Designing a nanobody against a bacterial PAS domain protein

The target is a bacterial PAS domain-containing protein. Its site lies mainly along β-strands, mixing hydrophobic and charged side chains.

Target sequence: MVLSSILSTTTHPGDVLDAIADNSLSSVMVTQAAPDTPIIYVNEAFTTLTGYTPEDVIGKSPRMLQGPKTDQAVLDRLRKDLEAGRIFEGETVNYRKDCSEFVMHWRVFPVRDQQGAPVYFVALQEENDT

Starting nanobody: QVQLQESGGGLEQPGGSLRLSCATSGVISGILEMGWYRQAPGKQRELVATFILGVITFYADFVEGRFTISRDNAKNTVYLQMNGLRPEDTAVYYCHAWIKGSRRTRAEHYWGQGTQVTVSS

The predicted pose of the binder on its target:
Amino acid sequence: MVLSSILSTTTHPGDVLDAIADNSLSSVMVTQAAPDTPIIYVNEAFTTLTGYTPEDVIGKSPRMLQGPKTDQAVLDRLRKDLEAGRIFEGETVNYRKDCSEFVMHWRVFPVRDQQGAPVYFVALQEENDT
Amino acid sequence: QVQLQESGGGLEQPGGSLRLSCATSGVISGILEMGWYRQAPGKQRELVATFILGVITFYADFVEGRFTISRDNAKNTVYLQMNGLRPEDTAVYYCHAWIKGSRRTRAEHYWGQGTQVTVSS
């Protein structure tokens, strides 16, 4: 599923949107704004960062990146921000496919329909130094 | 070095319009977000509108369809068209960008110096 088929915009044709996301220096993940926030799109930078391919993650929860050192207070704040329709920014430990840990720094944006209800969440993710 | 320069602020009457402009100089790649925040006296800075990945738009709830963010990629310029202005829109408006210069560097927030928008009561 390509990003353009998920996110409507009047600014760019669908193929241009996909090229922009695939060439982003940051990892891009899109989820539905639904229970468990299932992943519907990831770009090439996501695979470079995490080791997971789209086939590994589509339909799954972003929880799959979390593990024993992941800070639950940060995740609680993420949940509150998403429920409030606010932009989240935070950082905590996450895990690659090979089980190595990294500190993820990311921002999450709700994308809304014309009635103002969130329909997608867009996450821009990066690895922090240390 | 990345620099953001705002223009277009001023004094307007309720119901009036202003158009803000923000030009980016320096790095033209790696922009993850670019848009507008505002800060009224005694209040925290708050998001107004932003582009995500240059193509996805996000608007704060208080905008209520009155403001439109747009851009000109050839000039690396982002605009905020502000219609239906209200006294509560009075604030300093800041251009903002979130830019990742390379895969190995942390994405950084960049702010302009701000442009004053005043809507008479």

Numbering runs sequentially along each chain, without an antibody scheme. However believable, all structures and outcomes here are computed rather than measured. Each design changes the reference, meaning the best binder so far, initially the starting nanobody.

1. Q: What does G30K+L32I+S102H do?

A: It ranks higher and becomes the reference. In CDR1, Lys30 rests against target Leu25, which glycine only grazed, and residue 32 trades target Ser26 for Leu124 and Glu126. In CDR3, His102 has no lasting partner. The binder shifts, and its Lys100 gains a hydrogen bond to the target's Glu127 backbone. No single change can take the credit.

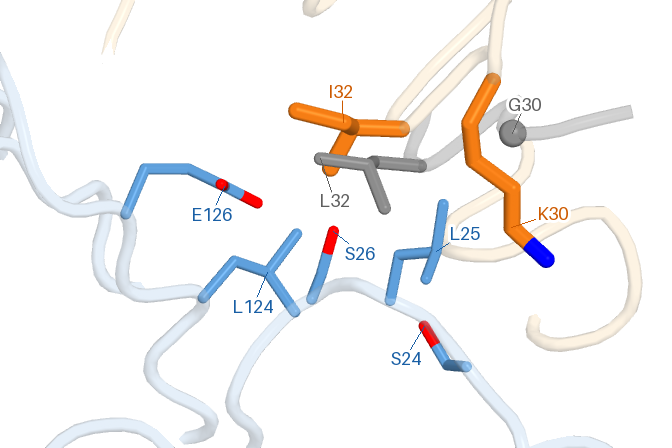
L32I and G30K near target Leu25, Ser26, Leu124 and Glu126, with old side chains gray, new ones orange and target residues blue. Only one of the repeated predictions is pictured each time, with dashes for its possible hydrogen bonds; a bond that most other predictions lack is treated as absent in the text.

2. Q: How does R106I fare in CDR3?

A: It ranks far lower. Binder Arg106 forms a salt bridge with target Glu91 and lies against His105 and Asn128. With isoleucine, the binder cannot be placed reliably, suggesting that arginine's charge and reach matter.

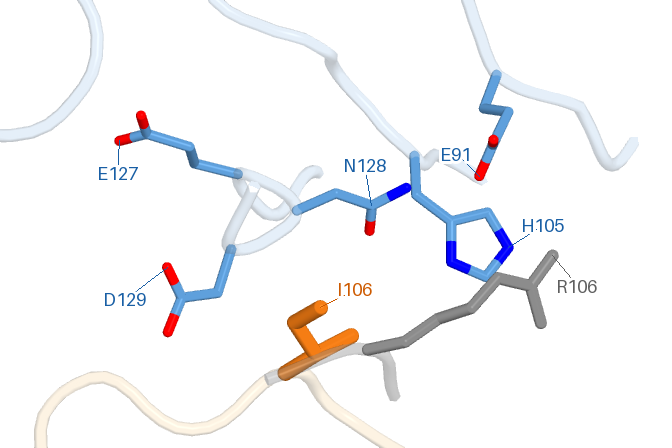
R106I beside target Glu91, His105 and Asn128.

3. Q: What about K100Y+R104K, in the same loop?

A: The pair ranks far lower, with no dependable pose. In the reference, Lys100 meets target Glu126, and Arg104 bonds backbone to backbone with target Asp129. Lysine could keep that bond, so lost charge at 100 is the likelier, though unproven, cause.

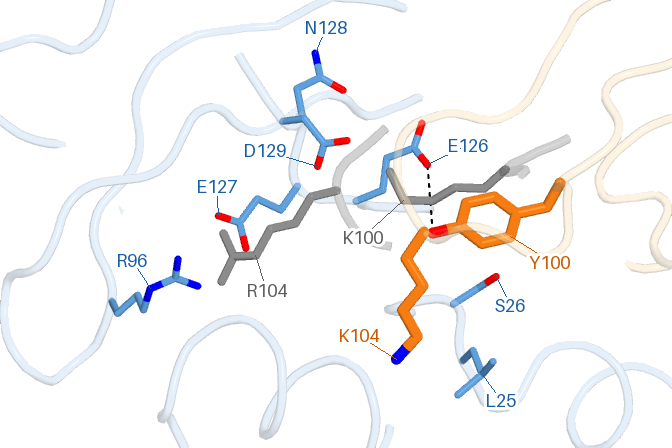
K100Y+R104K near target Glu126, Glu127 and Asp129.

4. Q: Where does F58L, in CDR2, land?

A: It ranks about level, and the reference stays. Binder Phe58 touches target Ile87, Phe109 and Pro110, while leucine, in a shifted pose, keeps only Phe109. That hydrophobic contact may be enough.

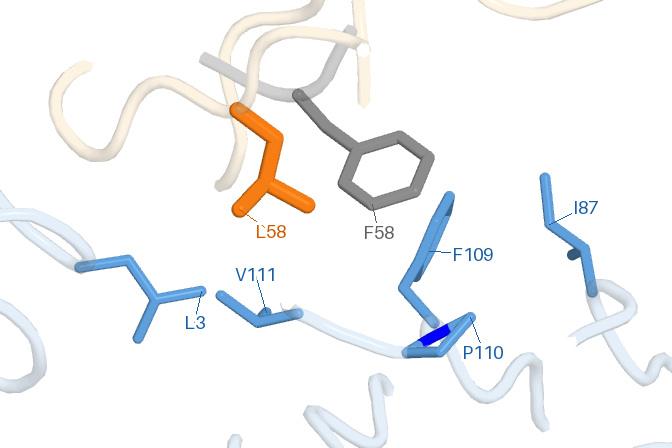
F58L beside target Ile87, Phe109 and Pro110.

5. Q: What follows from L53S+W98D+R106Y?

A: The design ranks far lower, and its placement is uncertain. Binder Leu53 only brushes the target, but Trp98 lies against target His105 and Arg107. Removing that broad ring along with the salt bridge to target Glu91 probably strips CDR3 of support.

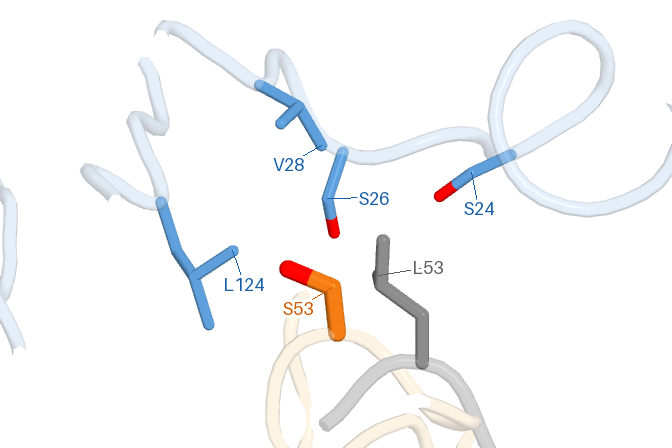
L53S, laid onto the reference pose, near target Ser26, Val28 and Leu124.

6. Q: How does K30P+I56V+K100N compare?

A: It ranks far below the reference, without a trustworthy pose. The replaced residues contact target Leu25, Leu7 and Glu126, respectively. Proline may distort CDR1, and asparagine lacks lysine's length and charge, but these effects cannot be separated.

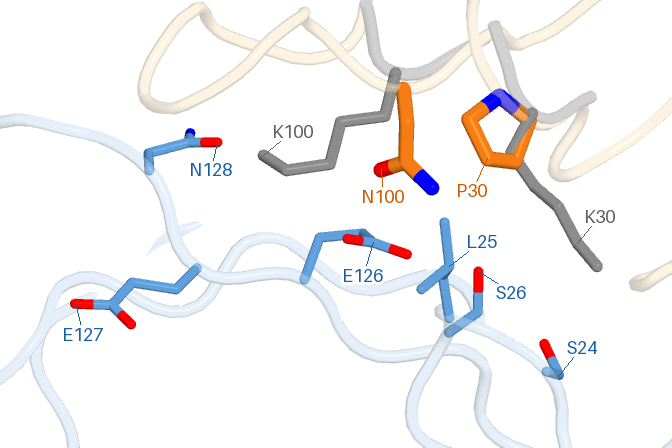
K100N and K30P, laid onto the reference pose, near target Leu25 and Glu126.

7. Q: And T57N+W98I+H109Y?

A: This ranks far lower too, with no clear binding arrangement. Binder Thr57 has no stable contact, whereas His109 hydrogen-bonds to target Glu89 and, like Trp98, leans on target Arg107. Disturbing those two CDR3 residues is the plausible cause.

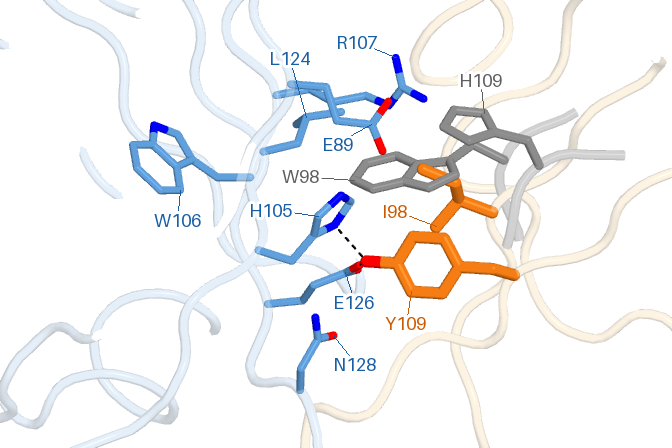
W98I and H109Y near target Glu89, His105 and Arg107.

8. Q: What does K30V do alone?

A: It ranks far lower. Binder Lys30 touches target Leu25, and although valine might seem a natural partner for leucine, no reliable pose emerges. The contacts do not explain so large a drop; charge or loop shape may be involved.

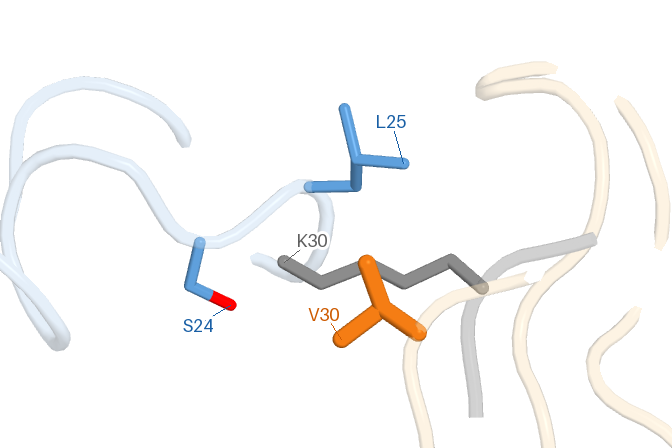
K30V beside target Ser24 and Leu25.

9. Q: How does I52T+T57V+H109S turn out?

A: The combination ranks far lower, its pose unresolved. In CDR2, Ile52 sits against target Phe109 and Leu124, a greasy patch that probably suits threonine less. Serine at 109 may also fall short of target Glu89.

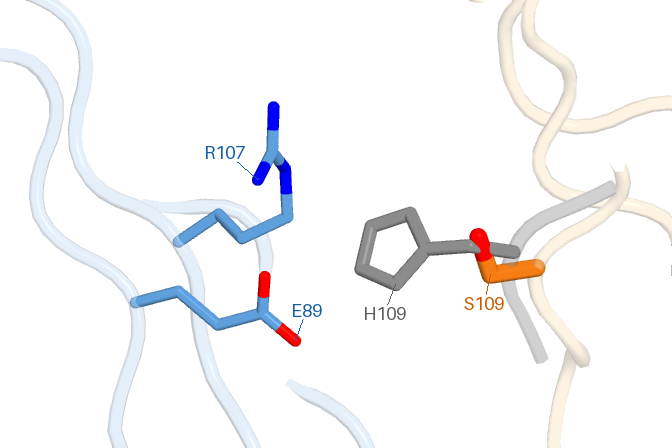
H109S, laid onto the reference pose, near target Glu89 and Arg107.

10. Q: What happens with R104H+T105H?

A: The rank hardly moves, and neither change is kept. Binder His104 rests on target Asp129 in place of the backbone bond, while residue 105 stays peripheral. As the pose shifts, binder Lys100 exchanges its bond to target Glu127 for contact with Leu25, so gains may offset losses.

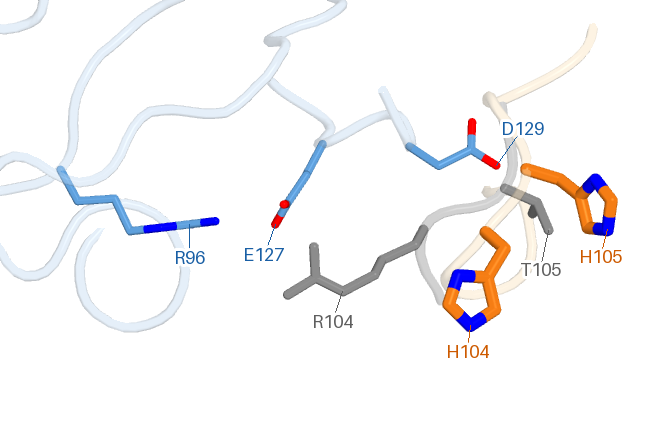
R104H+T105H near target Arg96, Glu127 and Asp129.

11. Q: Where does I52R+R104K rank?

A: Far lower, with no convincing pose. Arginine brings a charge to the spot where binder Ile52 meets target Phe109 and Leu124. Burying it there is probably costly, though R104K may contribute.

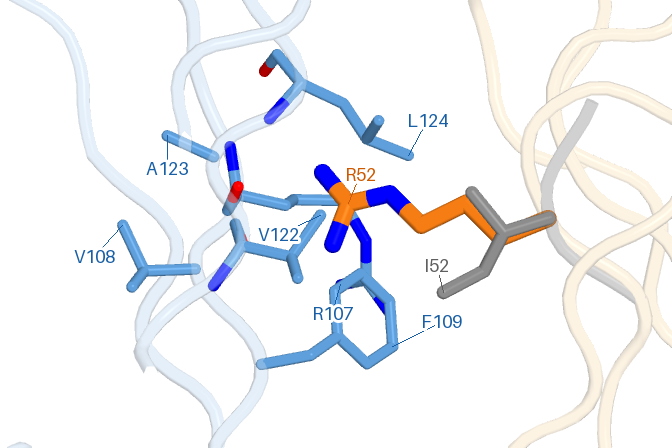
I52R, laid onto the reference pose, near target Arg107, Phe109 and Leu124.

12. Q: What does K100R bring?

A: It ranks about the same, so lysine stays. Where lysine bonds to the target's Glu127 backbone, arginine hydrogen-bonds to target Ser26 and the Leu25 backbone, and forms a salt bridge with Glu126. Either long, positive side chain seems to serve.

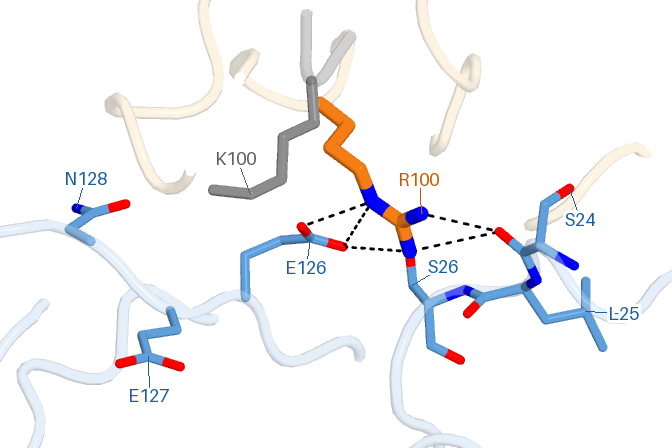
K100R near target Leu25, Ser26 and Glu126.

13. Q: How does V55L+H109Y fare?

A: This pair ranks far lower and cannot be positioned with confidence. Binder Val55 has no persistent partner, so suspicion falls on residue 109, where the larger tyrosine may not fit against target Glu89 and Arg107.

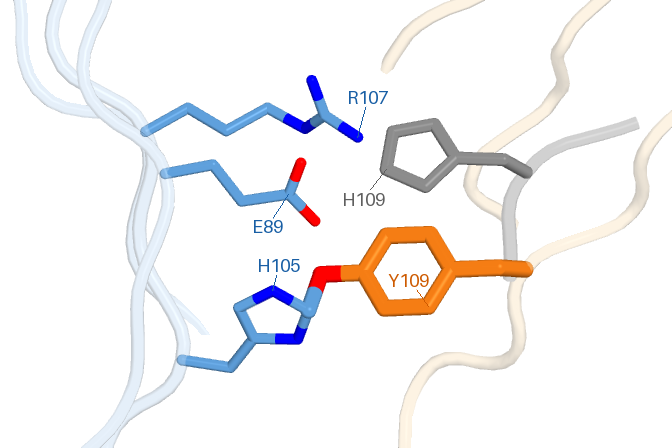
H109Y beside target Glu89, His105 and Arg107.

14. Q: What about K30R?

A: It ranks higher and is the new reference. Arg30 only skims target Leu25, but the pose shifts: binder Ile32 and Lys100 now reach that leucine, and binder Arg104 meets target Glu127, to which Lys100 loses its bond. The benefit therefore seems indirect.

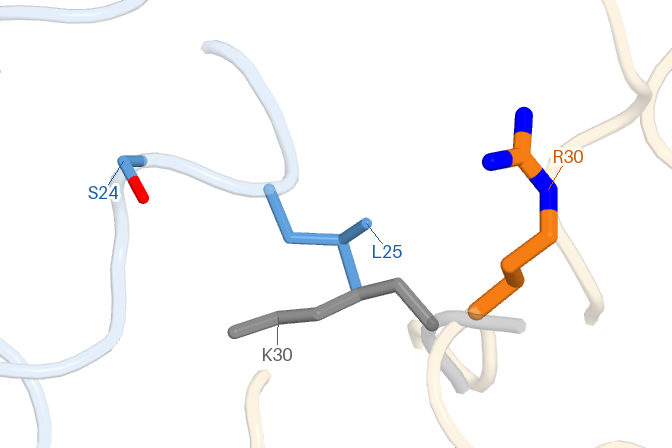
K30R beside target Ser24 and Leu25.

15. Q: How does R30L+R104N compare?

A: It ranks far lower, leaving the pose in doubt. Binder Arg104, though near the like-charged target Arg96, forms a salt bridge with Glu127 that asparagine cannot make. Arg30 has little contact to lose, yet leucine there echoes K30V, so either change could be responsible.

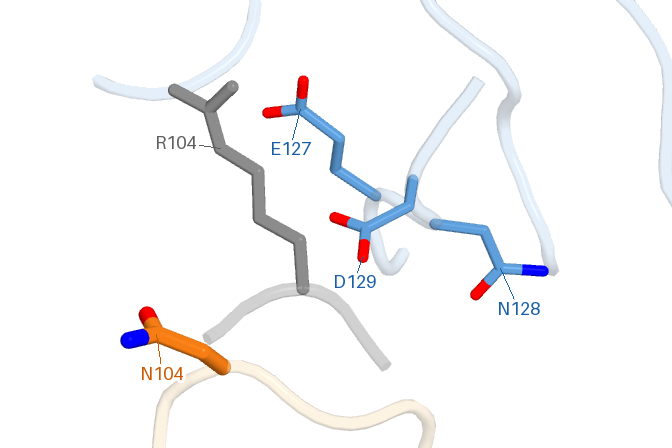
R104N, laid onto the reference pose, near target Glu127 and Asp129.

16. Q: What comes of T57V+R104K+R106Y?

A: Again the design ranks far lower, with no credible pose. Tyrosine cannot replace binder Arg106's salt bridge to target Glu91. That reading agrees with R106I, although the other two changes may add to the loss.

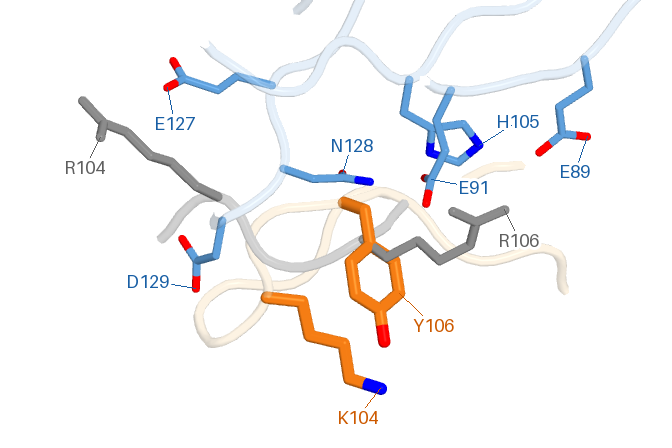
R106Y and R104K, laid onto the reference pose, near target Glu91, His105 and Glu127.

17. Q: Where does I56F+F58W land?

A: It ranks higher and replaces the reference. Binder Trp58 keeps target Phe109, adds Ile87 and hydrogen-bonds to the Pro110 backbone, plausibly through the ring NH that phenylalanine lacks. Framework Leu47 also reaches target Phe109, while residue 56 loses its faint touch on target Leu7. The contacts point to tryptophan, but it is never tested alone.

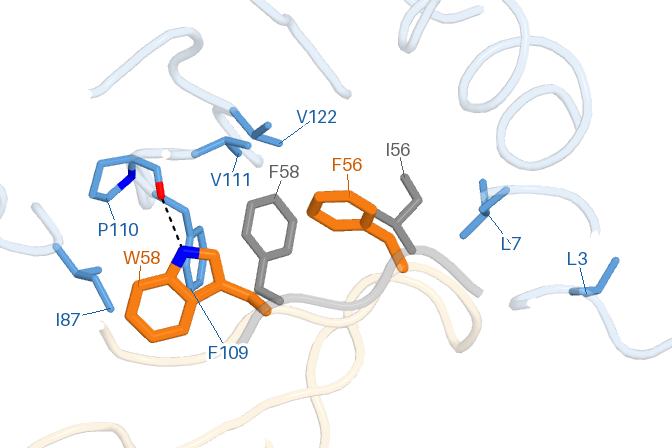
F58W and I56F near target Leu7, Ile87, Phe109 and Pro110.

The best design carries G30R+L32I+I56F+F58W+S102H. It ranks far higher than the start, with a confidently predicted interface.

Final sequence: QVQLQESGGGLEQPGGSLRLSCATSGVISRIIEMGWYRQAPGKQRELVATFILGVFTWYADFVEGRFTISRDNAKNTVYLQMNGLRPEDTAVYYCHAWIKGHRRTRAEHYWGQGTQVTVSS

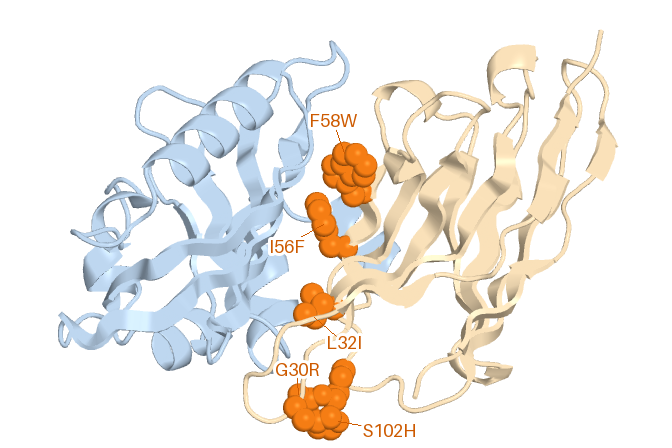
The final complex, with the target pale blue, the binder pale orange and side chains that differ from the start as orange spheres.

For this target, the predictions favor long, positive CDR3 side chains facing its glutamates: arginine at 106 for Glu91, and lysine or arginine at 100 for Glu126. Binder Arg104 pairs with target Glu127, though histidine there is tolerated alongside T105H. Target Arg107 is surrounded by binder Glu33 and Tyr37, which are never varied, and by Trp98 and His109, which appear worth keeping but are changed only in combinations.

On the target's hydrophobic surface, the predictions favor isoleucine at 52 against Phe109 and Leu124, isoleucine at 32 near Leu25, and a large nonpolar residue at 58, probably best tryptophan. Position 30 prefers arginine despite scant contact. The changes to avoid are aliphatic replacements at 30 and 106 and, on the weaker evidence of combined changes, neutral residues at 100 and polar or charged ones at 52.